# Shaping a minibinder for a Kutzneria ESX-1 secretion-associated protein

The target is an ESX-1 secretion-associated protein from Kutzneria.

Target sequence: MTGIKVDPEWIKGYASTVARSGSELGTARDTLRSGQLPAEAFGELGRNTGTDKAYQQAAKTLQDQLSRAVDALNSASAALSKTAEHFSSHDEDVAASIRRAGGR

Starting binder sequence: DSDDDVASTLVSAWSKFVRKFSKVIKAPEEMAKSDPDQAPLADILRKRIQKRMSEIMDSSSPDEALAALAAA

Predicted structure:
Amino acid sequence: MTGIKVDPEWIKGYASTVARSGSELGTARDTLRSGQLPAEAFGELGRNTGTDKAYQQAAKTLQDQLSRAVDALNSASAALSKTAEHFSSHDEDVAASIRRAGGR
Amino acid sequence: DSDDDVASTLVSAWSKFVRKFSKVIKAPEEMAKSDPDQAPLADILRKRIQKRMSEIMDSSSPDEALAALAAA
Repeated sequence: MTGIKVDPEWIKGYASTVARSGSELGTARDTLRSGQLPAEAFGELGRNTGTDKAYQQAAKTLQDQLSRAVDALNSASAALSKTAEHFSSHDEDVAASIRRAGGR
Repeated sequence: DSDDDVASTLVSAWSKFVRKFSKVIKAPEEMAKSDPDQAPLADILRKRIQKRMSEIMDSSSPDEALAALAAA
């Protein structure tokens, strides 16, 4: 027996919070990309020893991780928004569940 | 001195990423303070988001990339 209350407005608020977090991570990714050093910044010695390539690989890995996190947060926000819309549209199902649980 | 600046820049970006992940994980707890009736739902949603974020972090580790940079 469940007492969980479903409040679509709370779910929408949480979806908004998740979306904002995705946007902030996207900004961080863009900042990292725009500040990324080009190969020319390492000089001949750095390029000859491969330091520029090691740096580029590390930066790409971090940017890829950030991009995946942004996509996941945006997907989670979209799913939460659809869930909130679904519960709002199916008040009869929610009402029946609430009666069974004895909630509001 | 360029190598120290490069490593510091990447570490800073990663730290900002970790902090933003933390905020998303803790957001249901903050929202539950305004409506305690939603705490069980908040816990379910928090755990689902945490699981997804953990899968992303485990699938590609920036620590390995940072270690490779330090070795170069």

Every structure and every verdict on binding here is a computed prediction, not a measurement.

## The binder's helices

How does K20R/I56S/L69V, with one substitution in each binder helix, compare with the starting design? The start has no reliably modelled position on the target, so its contacts are unknown. The mutant is predicted to bind about as well and is no easier to place. The start remains the incumbent, the design on which each new mutant is built.

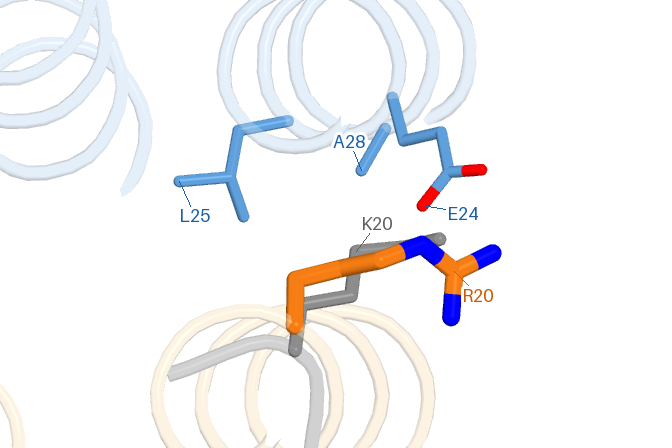
K20R is shown near target E24, L25 and A28, with the old side chain gray, the new one orange and target residues blue. In every panel, a dashed line is a polar contact in that particular model; the discussion ignores those that don't recur across predictions.

Is F17Q/A42P worth synthesizing for tighter binding? No, it is predicted to bind worse, and its placement stays uncertain. Glutamine removes an aromatic ring from helix 1 and proline may distort helix 2, so either could be responsible.

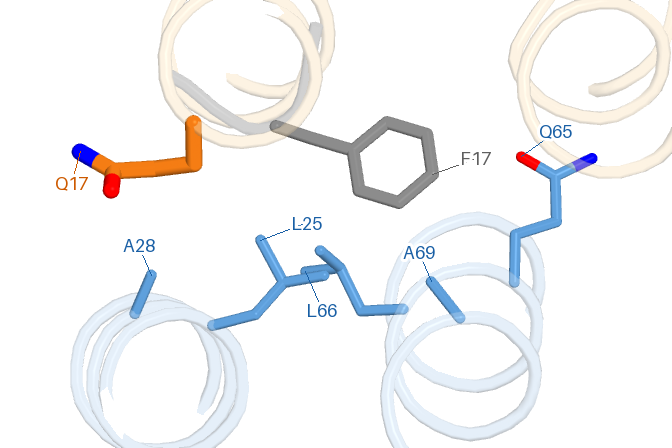
F17Q is shown with target L25, L66 and A69.

What does V24T/L41F do to the strength of the complex? It is predicted to weaken it. Threonine adds a hydroxyl to helix 1 and phenylalanine adds bulk to helix 2, but there are no dependable contacts to explain the loss.

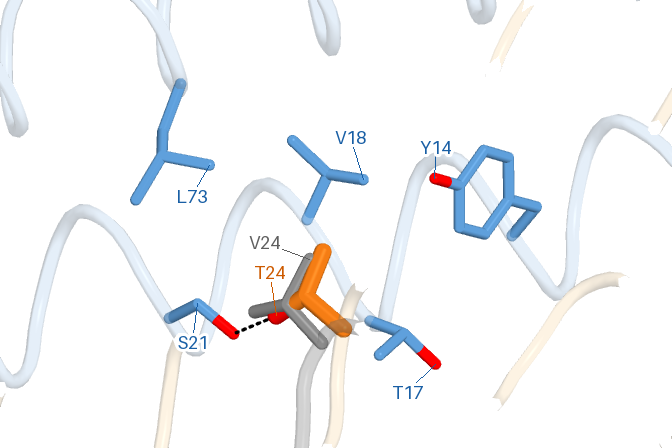
V24T is shown with target Y14, V18 and L73.

How does F21H/S60I fare against the incumbent? It is expected to underperform, again with no settled binding mode. Making a helix 1 ring more polar, or a small loop residue large and hydrophobic, could each carry a cost.

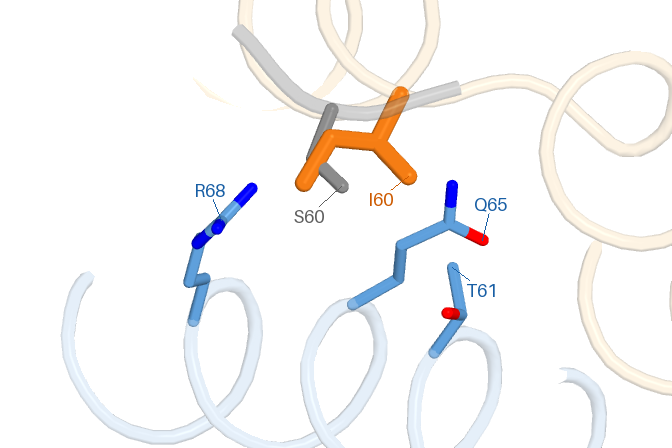
S60I is shown with target T61, Q65 and R68.

Would K20W/M31V, both in helix 1, be worth making? No, modelled binding is worse and the docking is still unclear. Losing a charge and introducing valine, a poorer helix former than methionine, are possible causes.

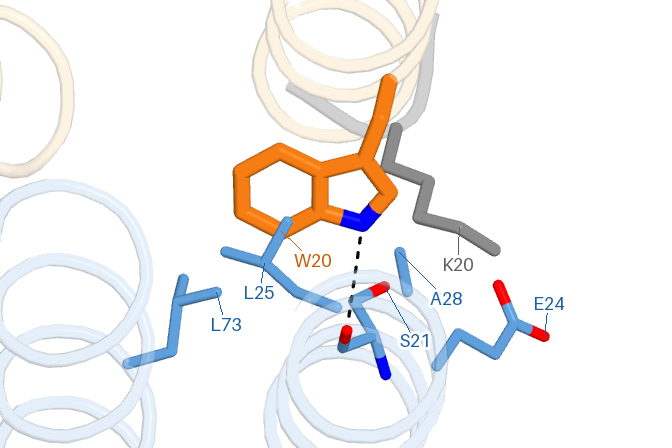
K20W is shown with target S21, E24 and L25.

## The far end of helix 1 and the loops

What happens to the complex with A27P/R52F? The prediction is that it weakens. Proline may strain helix 1, and phenylalanine removes a charge from helix 2, though the model is too uncertain to support either idea.

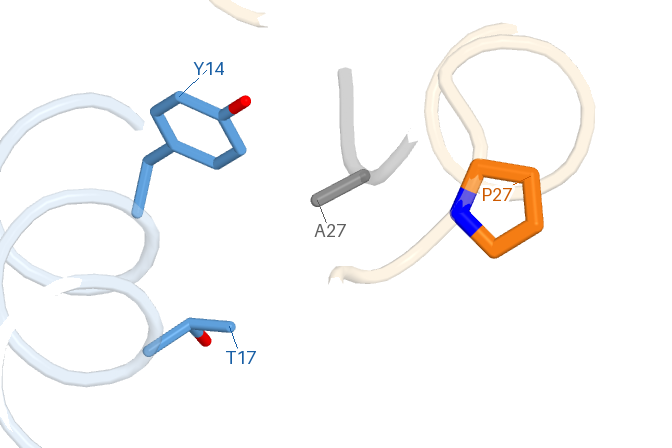
A27P is shown with target Y14 and T17.

How does V24H/M57N/S59W measure up to the incumbent? It is predicted to fall short, with no trustworthy placement. Two hydrophobic helix residues become polar and a serine becomes very bulky, and their effects cannot be separated.

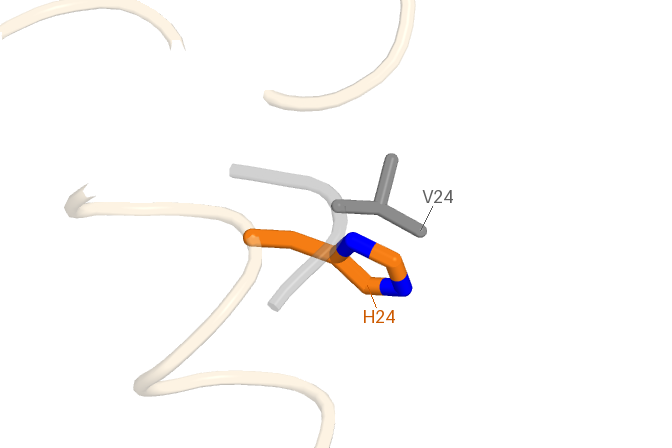
V24H is shown with the old binder laid onto the new pose and no target residue close enough to draw.

Is V24W/A72T a candidate for tighter binding? No, it is expected to bind worse. Tryptophan may be too large for this part of helix 1, but the binder's last residue changes too, and the interface remains unresolved.

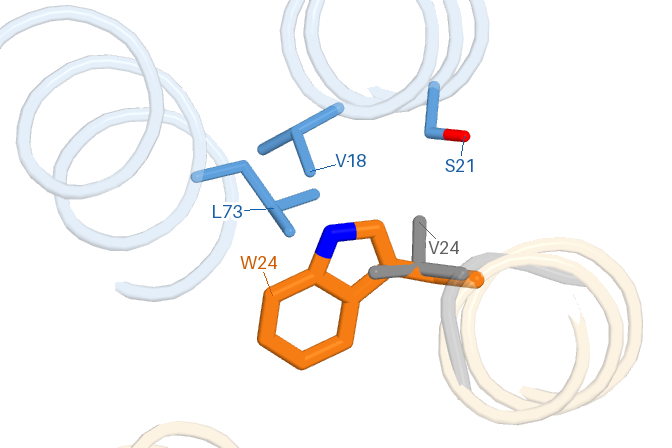
V24W is shown with target V18, S21 and L73.

What does P28R/D35L do to binding strength? It lowers it, according to the prediction. Adding arginine to helix 1 and removing aspartate from the following loop makes the binder more positive, but no reliable contacts link that to the result.

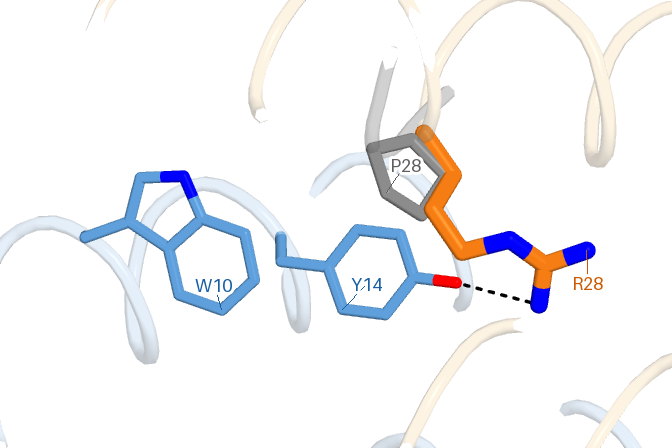
P28R is shown with target W10 and Y14.

How does F17N/A27L compare with the incumbent? It is predicted to underperform, and its position is again doubtful. Both mutants that put a polar amide at binder position 17 lose ground, which hints that the ring matters, although neither tests it alone.

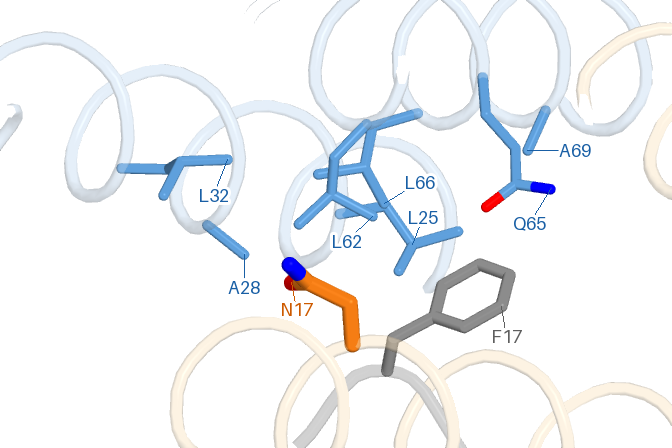
F17N is shown with target L25, L62, L66 and A69.

Does L41S/A65N merit synthesis? No, computed binding is worse. Hydrophobic residues in helices 2 and 3 turn polar, which might cost packing, but there is no firm model of the complex to check this against.

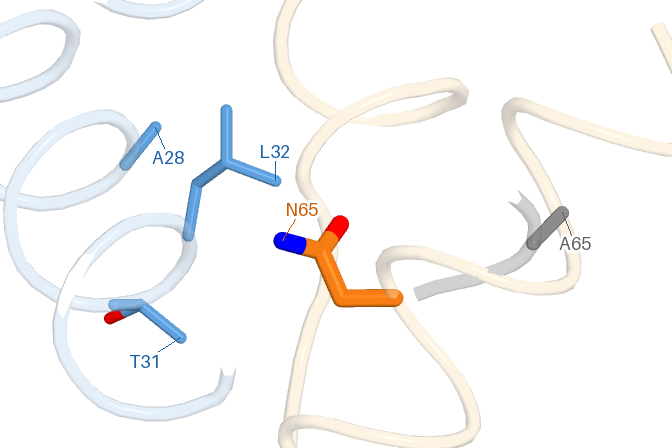
A65N is shown with target A28, T31 and L32, the old binder laid onto the new pose.

What does M31K/A72Q do to the strength of the complex? It is predicted to strengthen it greatly, and the mutant becomes the incumbent. The binder now takes a well-defined position. Its K31, in helix 1, forms a salt bridge with target D7 and lies against target W10, while its terminal Q72 meets target T51.

Lysine plausibly suits this spot because its hydrocarbon stem can rest on the tryptophan ring while its charged tip reaches the aspartate. The two substitutions arrive together, however, so neither can take the credit alone.

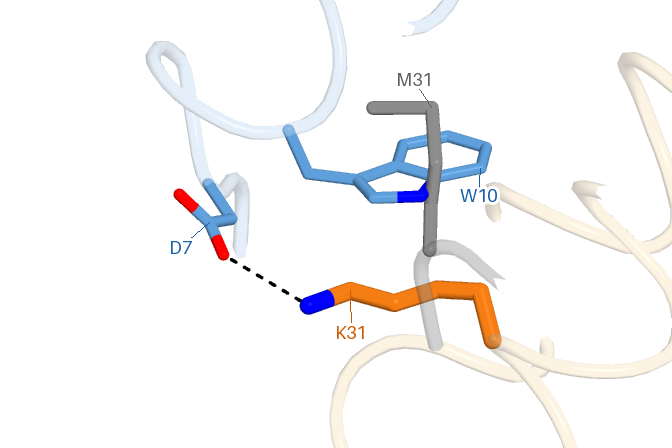
M31K is shown with target D7 and W10, the old binder laid onto the new pose.

## The surface around target Y14

How does S2K/V24F/A27M compare with the incumbent? In binder helix 1, S2 has no lasting contact, A27 rests on target Y14, and V24 touches target L73 and makes a backbone hydrogen bond to target Y14. The mutant is predicted to underperform by a wide margin.

F24 keeps valine's contacts and adds target V18 and S21, and M27 adds target T17. Elsewhere, binder L10, I56 and Q72 lose target A58, Q65 and T51, respectively. Extra bulk here may lever distant parts of the interface apart.

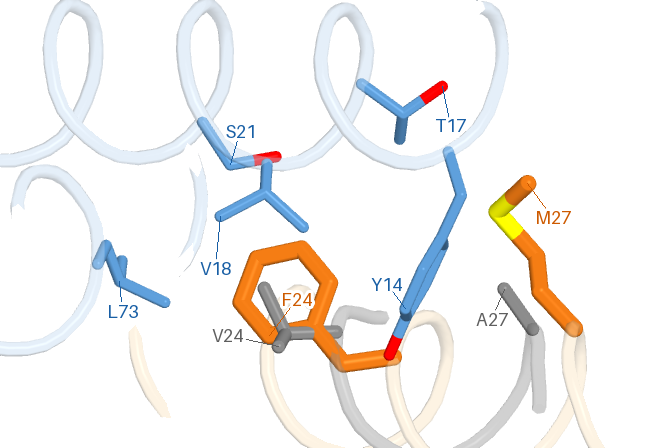
V24F/A27M is shown with target Y14, T17, V18, S21 and L73.

Is F17L/V24F worth synthesizing? Binder F17 sits in helix 1 against target L25, L66 and A69, and V24 meets target Y14 and L73. No, the mutant is predicted to bind far worse.

Binder L17 retains only target L66, while F24 again adds target V18 and S21. Binder K31, R52 and I56 gain contacts, but binder Q38, L45 and I49 part from target K5, L80 and Y14, respectively. Thinner packing at 17 and crowding at 24 may both contribute.

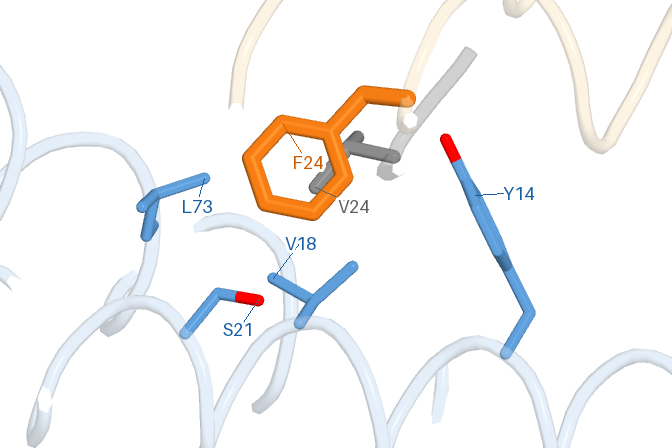
V24F is shown with target Y14, V18, S21 and L73.

What does D3V/I49M do to the complex? Binder D3, early in helix 1, only grazes target T51, and I49 in helix 2 lies against target Y14 and A76. The pair is predicted to strengthen binding and is carried into a new incumbent.

V3 now meets target F42, and M49 switches to target V18 and L73. Binder V6 also picks up target L37, and binder R52 reaches target A72. Valine probably suits an aromatic neighbour better than aspartate does, and flexible methionine may fit the hydrophobic patch better, though their shares of the gain are unknown.

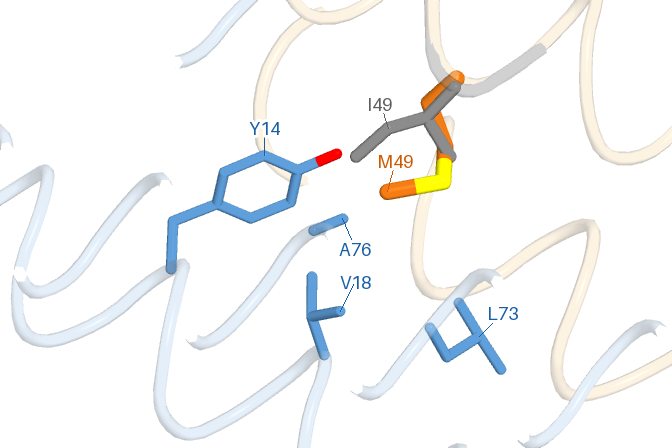
I49M is shown with target Y14, V18, L73 and A76.

How does F17L/V24F/L41M fare against this incumbent? Binder F17 touches target L25, L66 and A69, V24 meets target Y14, V18 and L73, and L41 in helix 2 covers target V6 and I11. The mutant is expected to underperform.

M41 adds target W10 and I98, and F24 adds target S21. However, binder L17 loses target A69, and binder M49 loses target V18 and L73. Because F24 touches those same two residues, its ring may be displacing M49.

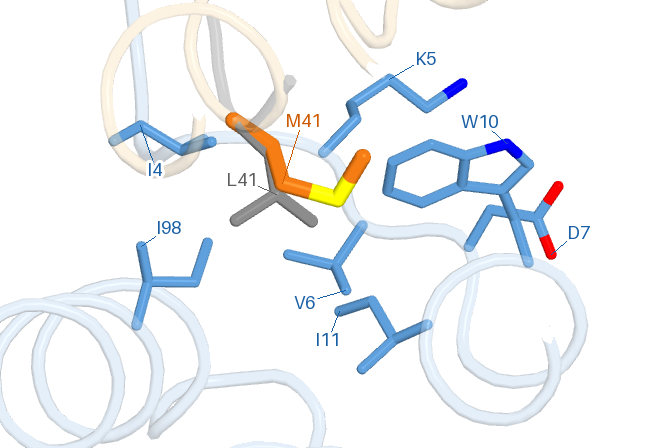
L41M is shown with target V6, W10, I11 and I98.

Would W14N/V24L/L41M be worth making? Binder W14, in helix 1, leans on target L62, while V24 meets target Y14, V18 and L73, and L41 meets target V6 and I11. Yes, predicted binding improves, and this mutant becomes the incumbent.

N14 still touches target L62. L24 keeps the backbone hydrogen bond and extends its packing to target T17 and S21, and M41 adds target W10. Binder L10, A13 and F17 gain target L62, L32 and Q65, respectively, though some contacts lapse, including that of F17 with target L25. Leucine may fill the site more fully than valine without the rigid bulk of a ring. L41M appears in both a losing and a winning mutant, so its own effect is unclear.

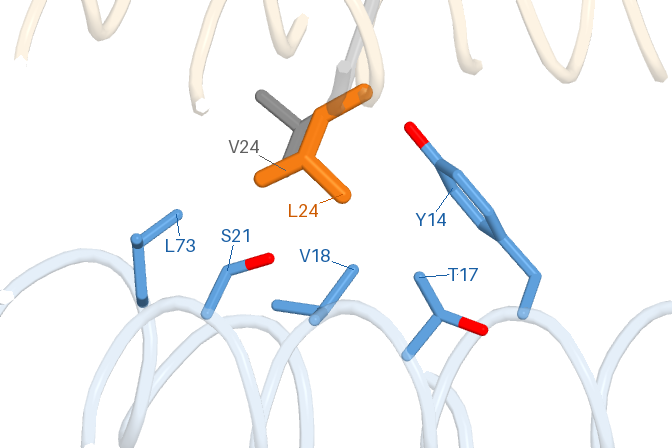
V24L is shown with target Y14, T17, V18, S21 and L73.

What does T9L/L24F do to binding strength? In helix 1, binder T9 just brushes target L32, and L24 bonds to target Y14 through the backbone while nestling among target T17, V18, S21 and L73. The modelled complex is much weaker.

L9 only skims target T31 and L32, and F24 gives up target T17. Binder L10, L45 and M49 lose target L62, Y14 and V18, respectively. This again fits a ring disturbing its neighbours, though T9L may play a part.

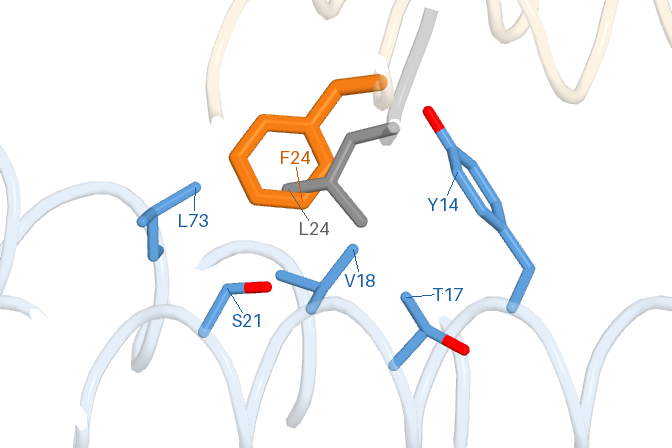
L24F is shown with target Y14, T17, V18, S21 and L73.

How does L24F/P40K compare with the incumbent? Binder L24 meets target Y14, T17, V18, S21 and L73, and P40 in helix 2 rests on target I4. The mutant is predicted to do far worse and can no longer be placed reliably. No contacts are available to explain this, although it agrees with the other mutants carrying F24.

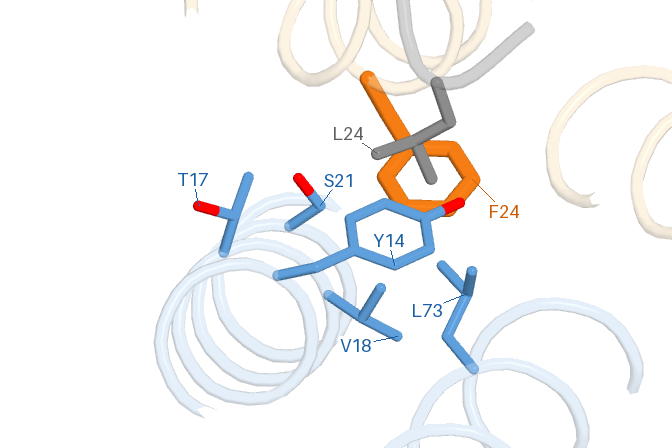
L24F is shown beside target Y14, T17, V18, S21 and L73.

## The whole interface

The best design overall is the W14N/V24L/L41M mutant, which differs from the start by D3V/W14N/V24L/M31K/L41M/I49M/A72Q. It is predicted to bind far better than the start, with a confidently modelled interface.

Final binder sequence: DSVDDVASTLVSANSKFVRKFSKLIKAPEEKAKSDPDQAPMADILRKRMQKRMSEIMDSSSPDEALAALAAQ

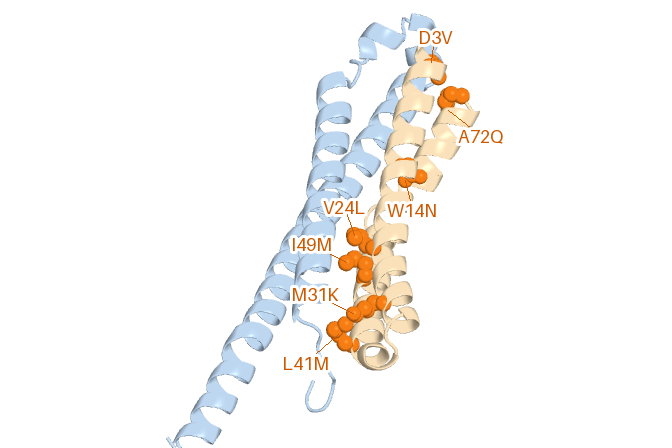
The final complex is shown with the target pale blue, the binder pale orange and the side chains that differ from the start as orange spheres.

The predictions favor a long hydrophobic face on the binder. In helix 1, V3 meets target F42, L10 lies among target L32, Y55 and L62, and the rings of F17 and F21 cover target L66, A69 and L73. Medium-sized, nonaromatic side chains appear to suit the region around target Y14, V18 and L73, which binder L24, L45 and M49 share. Binder M41 offers a flexible hydrophobic chain to target V6, W10 and I11, while binder I56, P62, A65 and L69 line the target helix from A54 to A69.

The favored design also has matched polar partners. Binder K31 pairs with target D7, and binder K20 with target E24. Binder Q38, S60 and Q72 form hydrogen bonds to the target's D7 backbone, R68 and T51, respectively.

The predictions disfavor mutants with an aromatic or polar residue at binder position 24, a smaller or polar replacement for binder F17, or a new proline within a helix. These lessons are inferences, since no substitution is tested alone. Above all, the predictions favor side chains that fit without costing their neighbours contact with the target.